How does a small protein hold on to a surface that is both greasy and acidic? The site on our target, a YecA family protein from Lysobacter, sets aromatic and aliphatic side chains among aspartates and glutamates. Covering the nonpolar groups releases water favorably, but burying a carboxylate without a partner is costly.

The target sequence: MDMLKELIDLLTCRELDPEELAELVASIENAGDDPDLDWMDDPSPEELIQNAIVFKLVNHLAVGDKIDEVHEQVSDFFAEPLADFPRHANGRGYLPDEYFAWLDPLLAERGKDGGGYRLMLLDDSFSDQLNALLVWRKDTARVLELAGALALSIESSTERSLGHRPVM

The starting minibinder: MIKRLDDEELEEVLEVFRAFLRRVNGGDVDIDFLEEYLDDLDDNPKYYRLFKLYIAFIRYKLR

Predicted starting complex, target first:
């Protein structure tokens, strides 16, 4: 299977039929000719694909510059909401690394037939926002492998390479 | 079961983004207009996340 096609299939939780998947992948591969992506200023091939994935997969994303905002969107993906955004006893909200660690076991219990979900983070070149999406937990390692092979910035929320940097 | 927008809803949001992009290219859109539009969408979270991303694109283009 084409590496990009496999990656997109996994990033969309395998929800697309073959024709839908092929159309989405083609639109990403042809991003250089897409007038909707004309706002990018002379992107490298990797930047073009990275940002095209974010743009074209927007229906699958939770997007926000604050983690509690992202949590509300992730919760809204489910018919039965998740627990409320977590706070410490003193009322302070969880920091991003604390939040992702708290969230992960809750996602593991969703979608029992598929073995649970994992929250993944996608970078873009133009904002300071988090772009988060769900994948099946069993697909996490393959997503990371494909992202590395394609030189794309995709991380597991619980294994962030940036988790030791200041929040700001 | 994860909730998604259907194709008609997605196309509606995309057409709004295209209209904003055309107006930015024509010099007619400023940041105050975009923020007012987002405030009107605040009560509809399924559209808000898509516009959150699209507004970031527009801000990038305006800088």
């Amino acid at each position: 299977m084409d590496m990009l096609k496999e990656l997109i299939d996994l990033l969309t939780c395998r929800e697309l039929d073959p024709e839908e998947l092929a159309e989405l992948v083609a639109s990403i591969e042809n991003a250089g000719d897409d007038p909707d992506l004309d706002w990018m200023d002379d992107p490298s091939p990797e930047e073009l694909i990275q940002n095209a994935i974010v743009f074209k997969l927007v229906n699958h994303l939770a997007v926000g510059d604050k983690i509690d905002e992202v949590h509300e969107q992730v919760s809204d993906f489910f018919a039965e909401p998740l627990a409320d955004f977590p706070r410490h006893a003193n009322g302070r909200g969880y920091l991003p690394d604390e939040y992702f660690a708290w969230l992960d076991p809750l996602l593991a219990e969703r979608g029992k037939d598929g073995g649970g979900y994992r929250l993944m983070l996608l970078d873009d070149s133009f904002s300071d926002q988090l772009n988060a999406l769900l994948v099946w937990r069993k697909d996490t390692a393959r997503v990371l492998e494909l992202a590395g092979a394609l030189a794309l910035s995709i991380e597991s929320s619980t294994e962030r390479s940036l988790g030791h940097r200041p929040v700001m | 079961m994860i909730k998604r927008l259907d194709d008609e809803e997605l196309e509606e949001v995309l057409e709004v983004f295209r209209a904003f992009l055309r107006r930015v290219n024509g010099g007619d859109v400023d940041i105050d207009f975009l923020e007012e539009y987002l405030d009107d969408l605040d009560d509809n979270p399924k559209y808000y996340r898509l516009f959150k991303l699209y507004i970031a694109f527009i801000r990038y283009k305006l800088r």

All structures and outcomes here are computed, and none has been checked by experiment. Each variant makes one edit to the incumbent, the best design so far. Edits are always in the binder, and target residues are identified as such.

If the binder carried R4K, would its predicted binding get stronger?

Prediction: No, it would weaken instead. In the binder's N-terminal loop, R4 forms a salt bridge with target E15 and both packs against and hydrogen-bonds to target H60. Lysine keeps the bridge and rests against target N59 and H60, but the hydrogen bond disappears, and binder L14 leaves target F55. Positive charge alone apparently cannot replace arginine's branched array of donors.

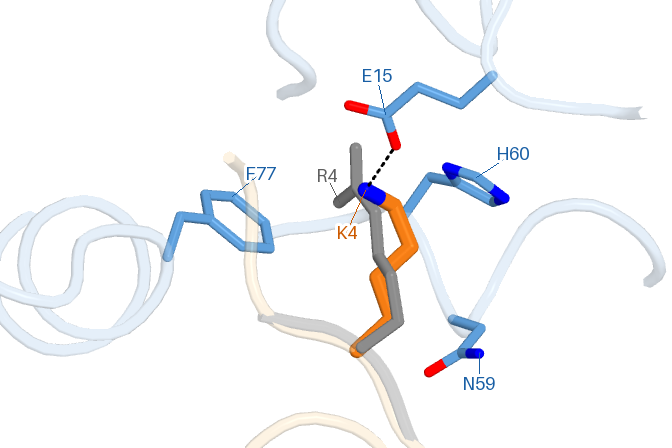
R4K beside target E15, N59, H60 and F77, with the old side chain in gray, the new one in orange and target residues in blue. Each close-up shows one of several predicted models, with close polar atoms joined by dashes; the text goes by what most predictions agree on, which may be fewer bonds.

Would swapping the incumbent for the L10M variant improve our hit?

Prediction: No, it's a lateral change. Leucine and methionine both lie against target N59 from helix 1, so one nonpolar chain seems to serve as well as the other. Binder K52 loses its contact with target V63 at no evident cost.

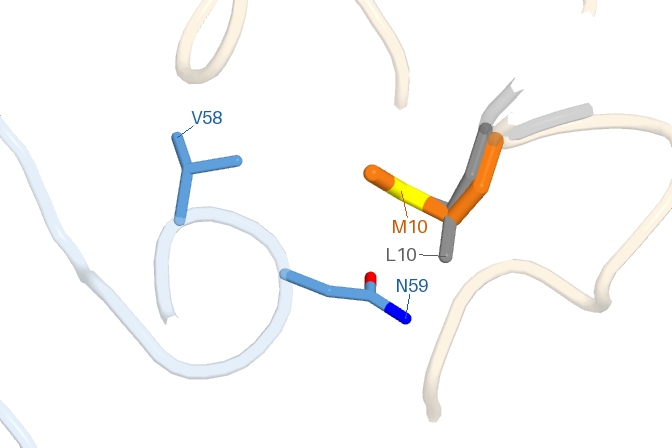
L10M near target V58 and N59.

Does A56F render the binder less effective in the model?

Prediction: No; about equally effective. In helix 3, A56 sits against target F126, whereas phenylalanine meets target S127 and Q129. Binder Y48 loses its hydrogen bond to target E69, and binder K52 leaves target V63. The new contacts may simply offset the lost ones.

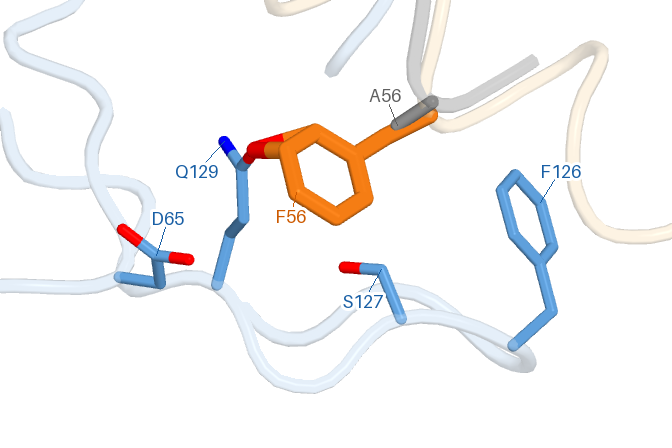
A56F with target D65, F126, S127 and Q129.

True or false: the L53I variant is expected to bind less tightly than the incumbent.

Prediction: False; binding is roughly equal. L53 reaches from helix 3 to target V54, V58, V63 and F126, and isoleucine retains only V58 and V63. Binder L21 gains contact with target D36, while binder L14 leaves target F55 and binder K52 loses its salt bridge to target D65. This nonpolar patch seems to tolerate either isomer.

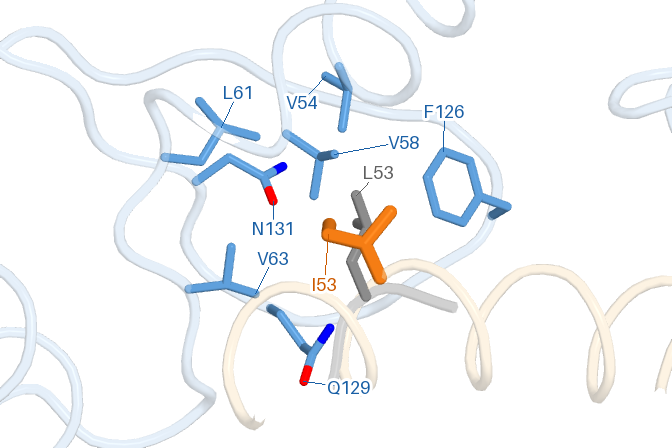
L53I among target V54, V58, V63 and F126.

If the binder carried M1Q, would its modelled grip tighten?

Prediction: No, binding would stay about the same. The terminal methionine only grazes target F77, F78 and A79. Glutamine brushes these along with target G111 and Y117, and with neither side chain firmly engaged, there is probably little at stake.

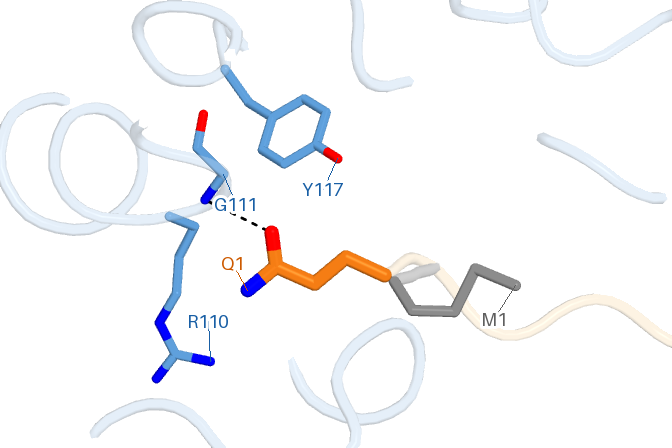
M1Q near target R110, G111 and Y117.

Would trading the incumbent for the Y54F variant improve our hit?

Prediction: No, it's a sideways move. Y54 in helix 3 leans on target F55. Phenylalanine keeps that contact and adds target V58, suggesting that in this design the ring does the work and the hydroxyl adds little.

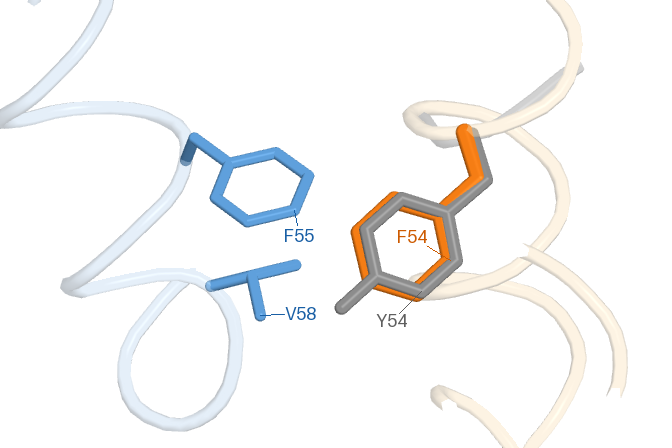
Y54F with target F55 and V58.

Does R4S make the binder less effective at its predicted binding?

Prediction: Yes, far less effective. Serine is short and uncharged, poorly suited to replace arginine's salt bridge to target E15 or its hydrogen bond to target H60. The variant cannot be placed reliably on the target, so its contacts are unknown. Alongside the milder loss with lysine, this suggests that reach, charge and hydrogen bonding all matter.

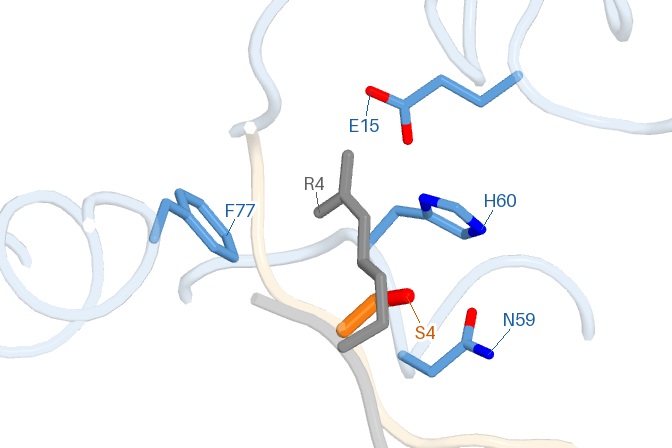
R4S with target E15, N59, H60 and F77.

True or false: the Y54R variant is predicted to bind less tightly than the incumbent.

Prediction: True, it binds less tightly. Arginine still lies against target F55 and even hydrogen-bonds to its backbone. However, binder L14 and F17 both lose target F55, and binder L53 loses target V58. A charge at this position plausibly unsettles more packing than the new bond repays.

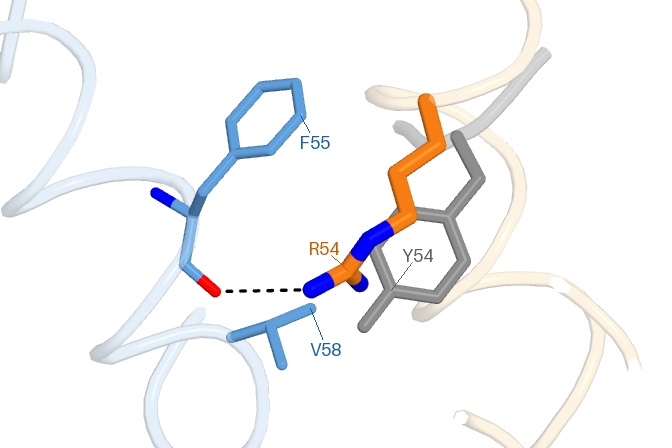
Y54R beside target F55 and V58.

If the binder carried I2L, would its computed binding get stronger?

Prediction: Yes, it would get stronger. From the N-terminal loop, I2 nestles against target F77, Y117 and L134. Leucine keeps these and adds target F78, although binder K3 loses a hydrogen bond to the backbone of target D76. Moving the branch one carbon outward seems to fit this largely aromatic patch better. The I2L variant becomes the incumbent.

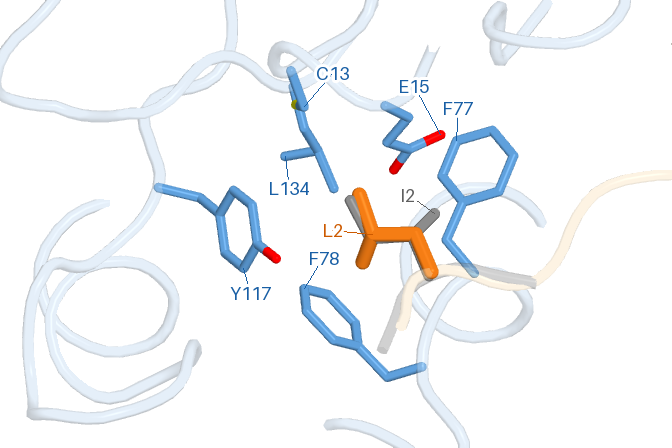
I2L among target F77, F78, Y117 and L134.

Would replacing this incumbent with its L5R variant improve our hit?

Prediction: No, a large setback. The loop backbone at L5 hydrogen-bonds to target N59, whereas arginine merely skims target V58, N59 and L61. Binder F17 leaves target F55, and hydrogen bonds vanish from binder Y48 to target E69 and from binder R49 to the backbone of target V58. The long, charged chain may disturb how the whole binder sits.

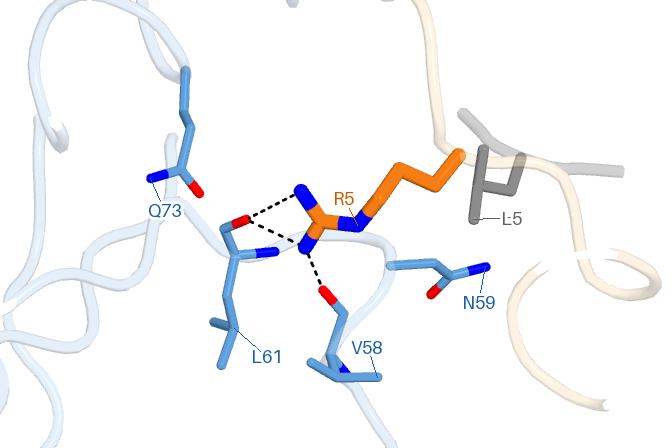
L5R near target V58, N59, L61 and Q73.

Does F57I render the binder less effective in the model?

Prediction: No, far more effective. Both side chains project from helix 3 onto target W39, F55 and F126, and elsewhere binder R18 stops packing against target D36. These contacts do not explain the gain, though a smaller aliphatic group may fit more easily among the rings. F57I is carried forward with I2L.

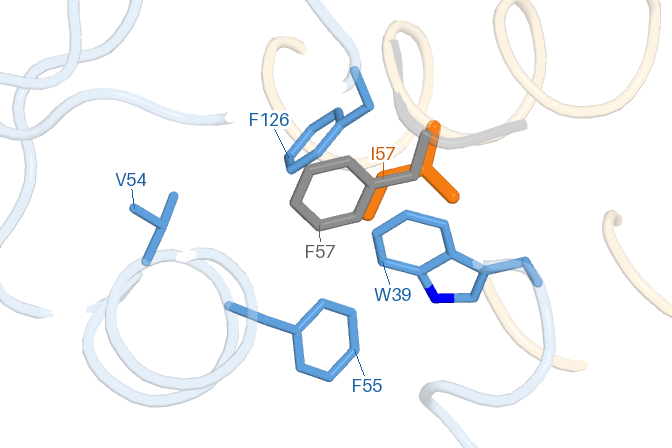
F57I among target W39, V54, F55 and F126.

True or false: with I57 in place, the Y54F variant is expected to bind less tightly than the incumbent.

Prediction: False; binding is roughly equal. Either ring rests on target F55, and the other contacts hold steady. The hydroxyl again looks dispensable, but removing it gains nothing, so tyrosine stays.

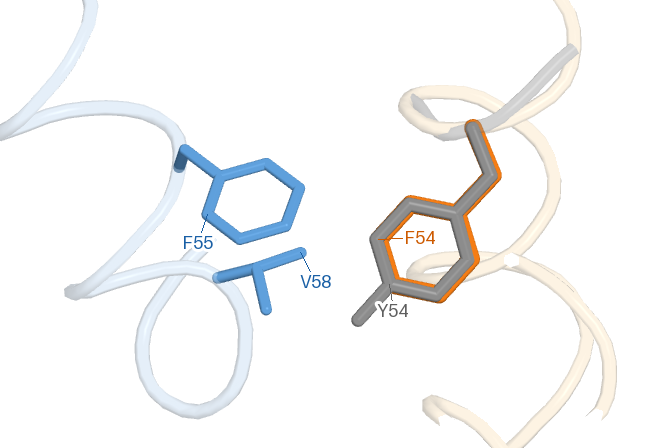
Y54F next to target F55 and V58.

If the binder carried F17I, would its predicted hold get stronger?

Prediction: No, it would weaken sharply. F17 reaches from helix 1 to target F55, while isoleucine finds no lasting contact with the target, probably because it is too short. Binder K3 regains its hydrogen bond to the backbone of target D76, which evidently does not compensate.

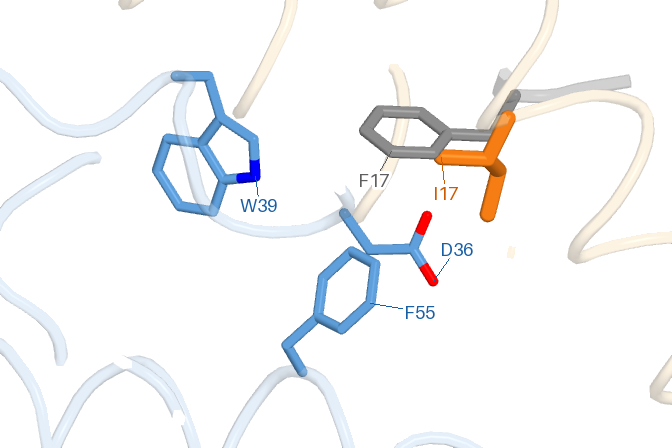
F17I with target D36, W39 and F55.

Would swapping the incumbent for the F17K variant improve our hit?

Prediction: Yes, an improvement. Lysine preserves the contact with target F55, suggesting that this position needs reach more than aromaticity. Its charge may suit the acidic surroundings, though no salt bridge appears. Binder K3 gains packing on target F78 and A79 and a hydrogen bond to the backbone of target D76. Meanwhile, target N59 loses its hydrogen bond to binder L5 and its contact with binder L10, and binder L14 leaves target F55. F17K joins the incumbent.

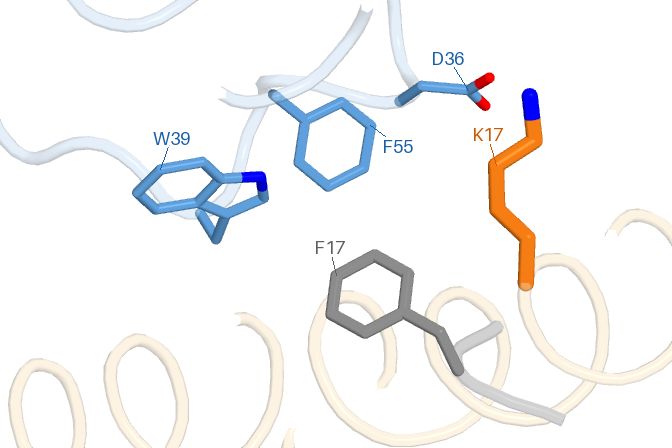
F17K with target D36, W39 and F55.

Does L50V make the binder less effective at its computed binding?

Prediction: Yes, far less effective. Both residues touch target V58 from helix 3, but binder L53 loses target F55 and binder R63 loses a salt bridge to target D41. Binder L5 and R49 gain hydrogen bonds to target N59, to no avail. Valine, shorter and less at home in a helix, may shift how this one lies.

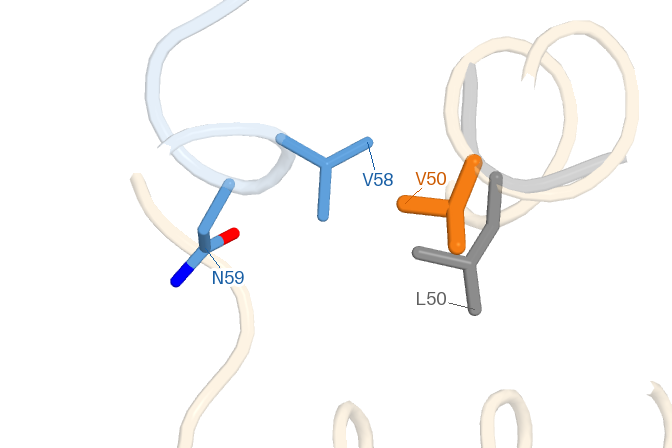
L50V beside target V58 and N59.

True or false: the K46R variant is modelled to bind less tightly than the incumbent.

Prediction: True, much less tightly. K46, in the loop before helix 3, has no steady target partner, and arginine only grazes target D76. Binder K3 trades packing on target F78 and A79 for a salt bridge to target D76. Target D36 likewise loses packing from binder L21 and gains a bridge to binder R18, while binder L5 regains its hydrogen bond to target N59. Lost packing may outweigh the polar gains, but the size of the drop is unexplained.

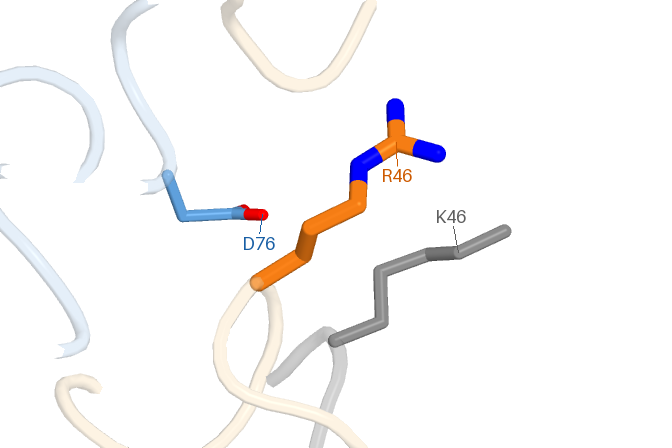
K46R near target D76.

If the binder carried K61I, would its predicted binding strengthen?

Prediction: No, it would weaken greatly. K61 in helix 3 lies along target W39, hydrogen-bonds to its backbone and forms a salt bridge with target D41. Isoleucine keeps only the packing. Binder Y60 also loses packing on target M40 and D41, and binder R49 leaves target F77. Lysine's amino group seems to fasten this end of the helix.

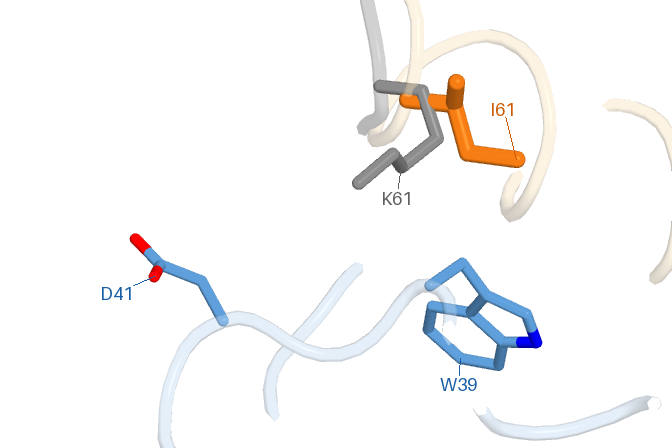
K61I with target W39 and D41.

Would exchanging the incumbent, now carrying K17, for its Y54F variant improve our hit?

Prediction: No, a large setback. The ring still meets target F55, but binder L53 loses that residue, binder R49 leaves target F77, and binder N25 loses its hydrogen bond to the backbone of target P35. New hydrogen bonds from binder K3, L5 and R49 do not make up the difference. Only F17K separates this background from the previous neutral result, so the hydroxyl appears to matter once lysine is present, though the contacts do not show why.

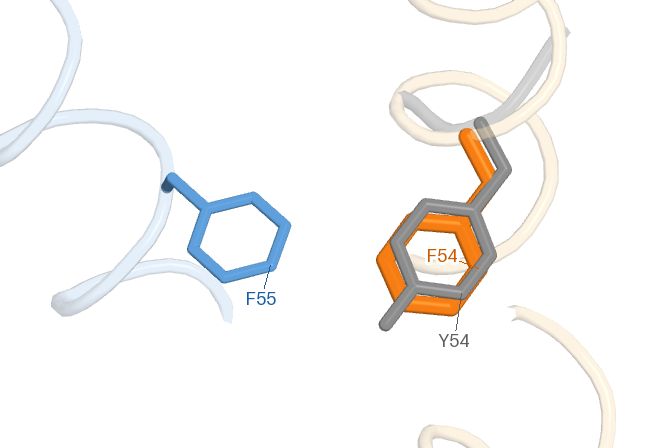
Y54F beside target F55.

The best design overall is I2L/F17K/F57I, with a confidently modelled interface and predicted binding far better than that of the start.

Its sequence: MLKRLDDEELEEVLEVKRAFLRRVNGGDVDIDFLEEYLDDLDDNPKYYRLFKLYIAIIRYKLR

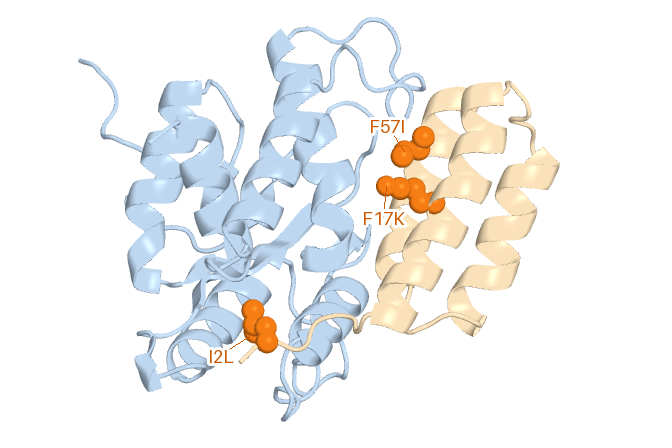
The whole final complex, with the target in pale blue, the binder in pale orange and the side chains of I2L/F17K/F57I as orange spheres.

What, then, does this target want from a binder? At the center, the predictions favor a nonpolar face on helix 3, where binder L50, L53, Y54 and I57 cover target W39, F55, V58 and F126. Shape matters, with isoleucine preferred to phenylalanine at 57 and leucine to valine at 50. Binder position 17 needs enough length to reach target F55, and lysine does best of those tried, provided 54 remains tyrosine.

Around that center, the predictions favor binder L2 against target F77, F78, Y117 and L134, binder R4 at target E15 and H60, and binder K61 at target W39 and D41. Binder K52 also pairs with target D65 and E69, though no variant tests it. They disfavor shortening binder positions 4, 17 or 50, stripping the charge from 61, and placing arginine at 5, 46 or 54. Even on this acidic surface, positive charge is predicted to help only in particular places, and an edit that is harmless in one design can be costly in the next.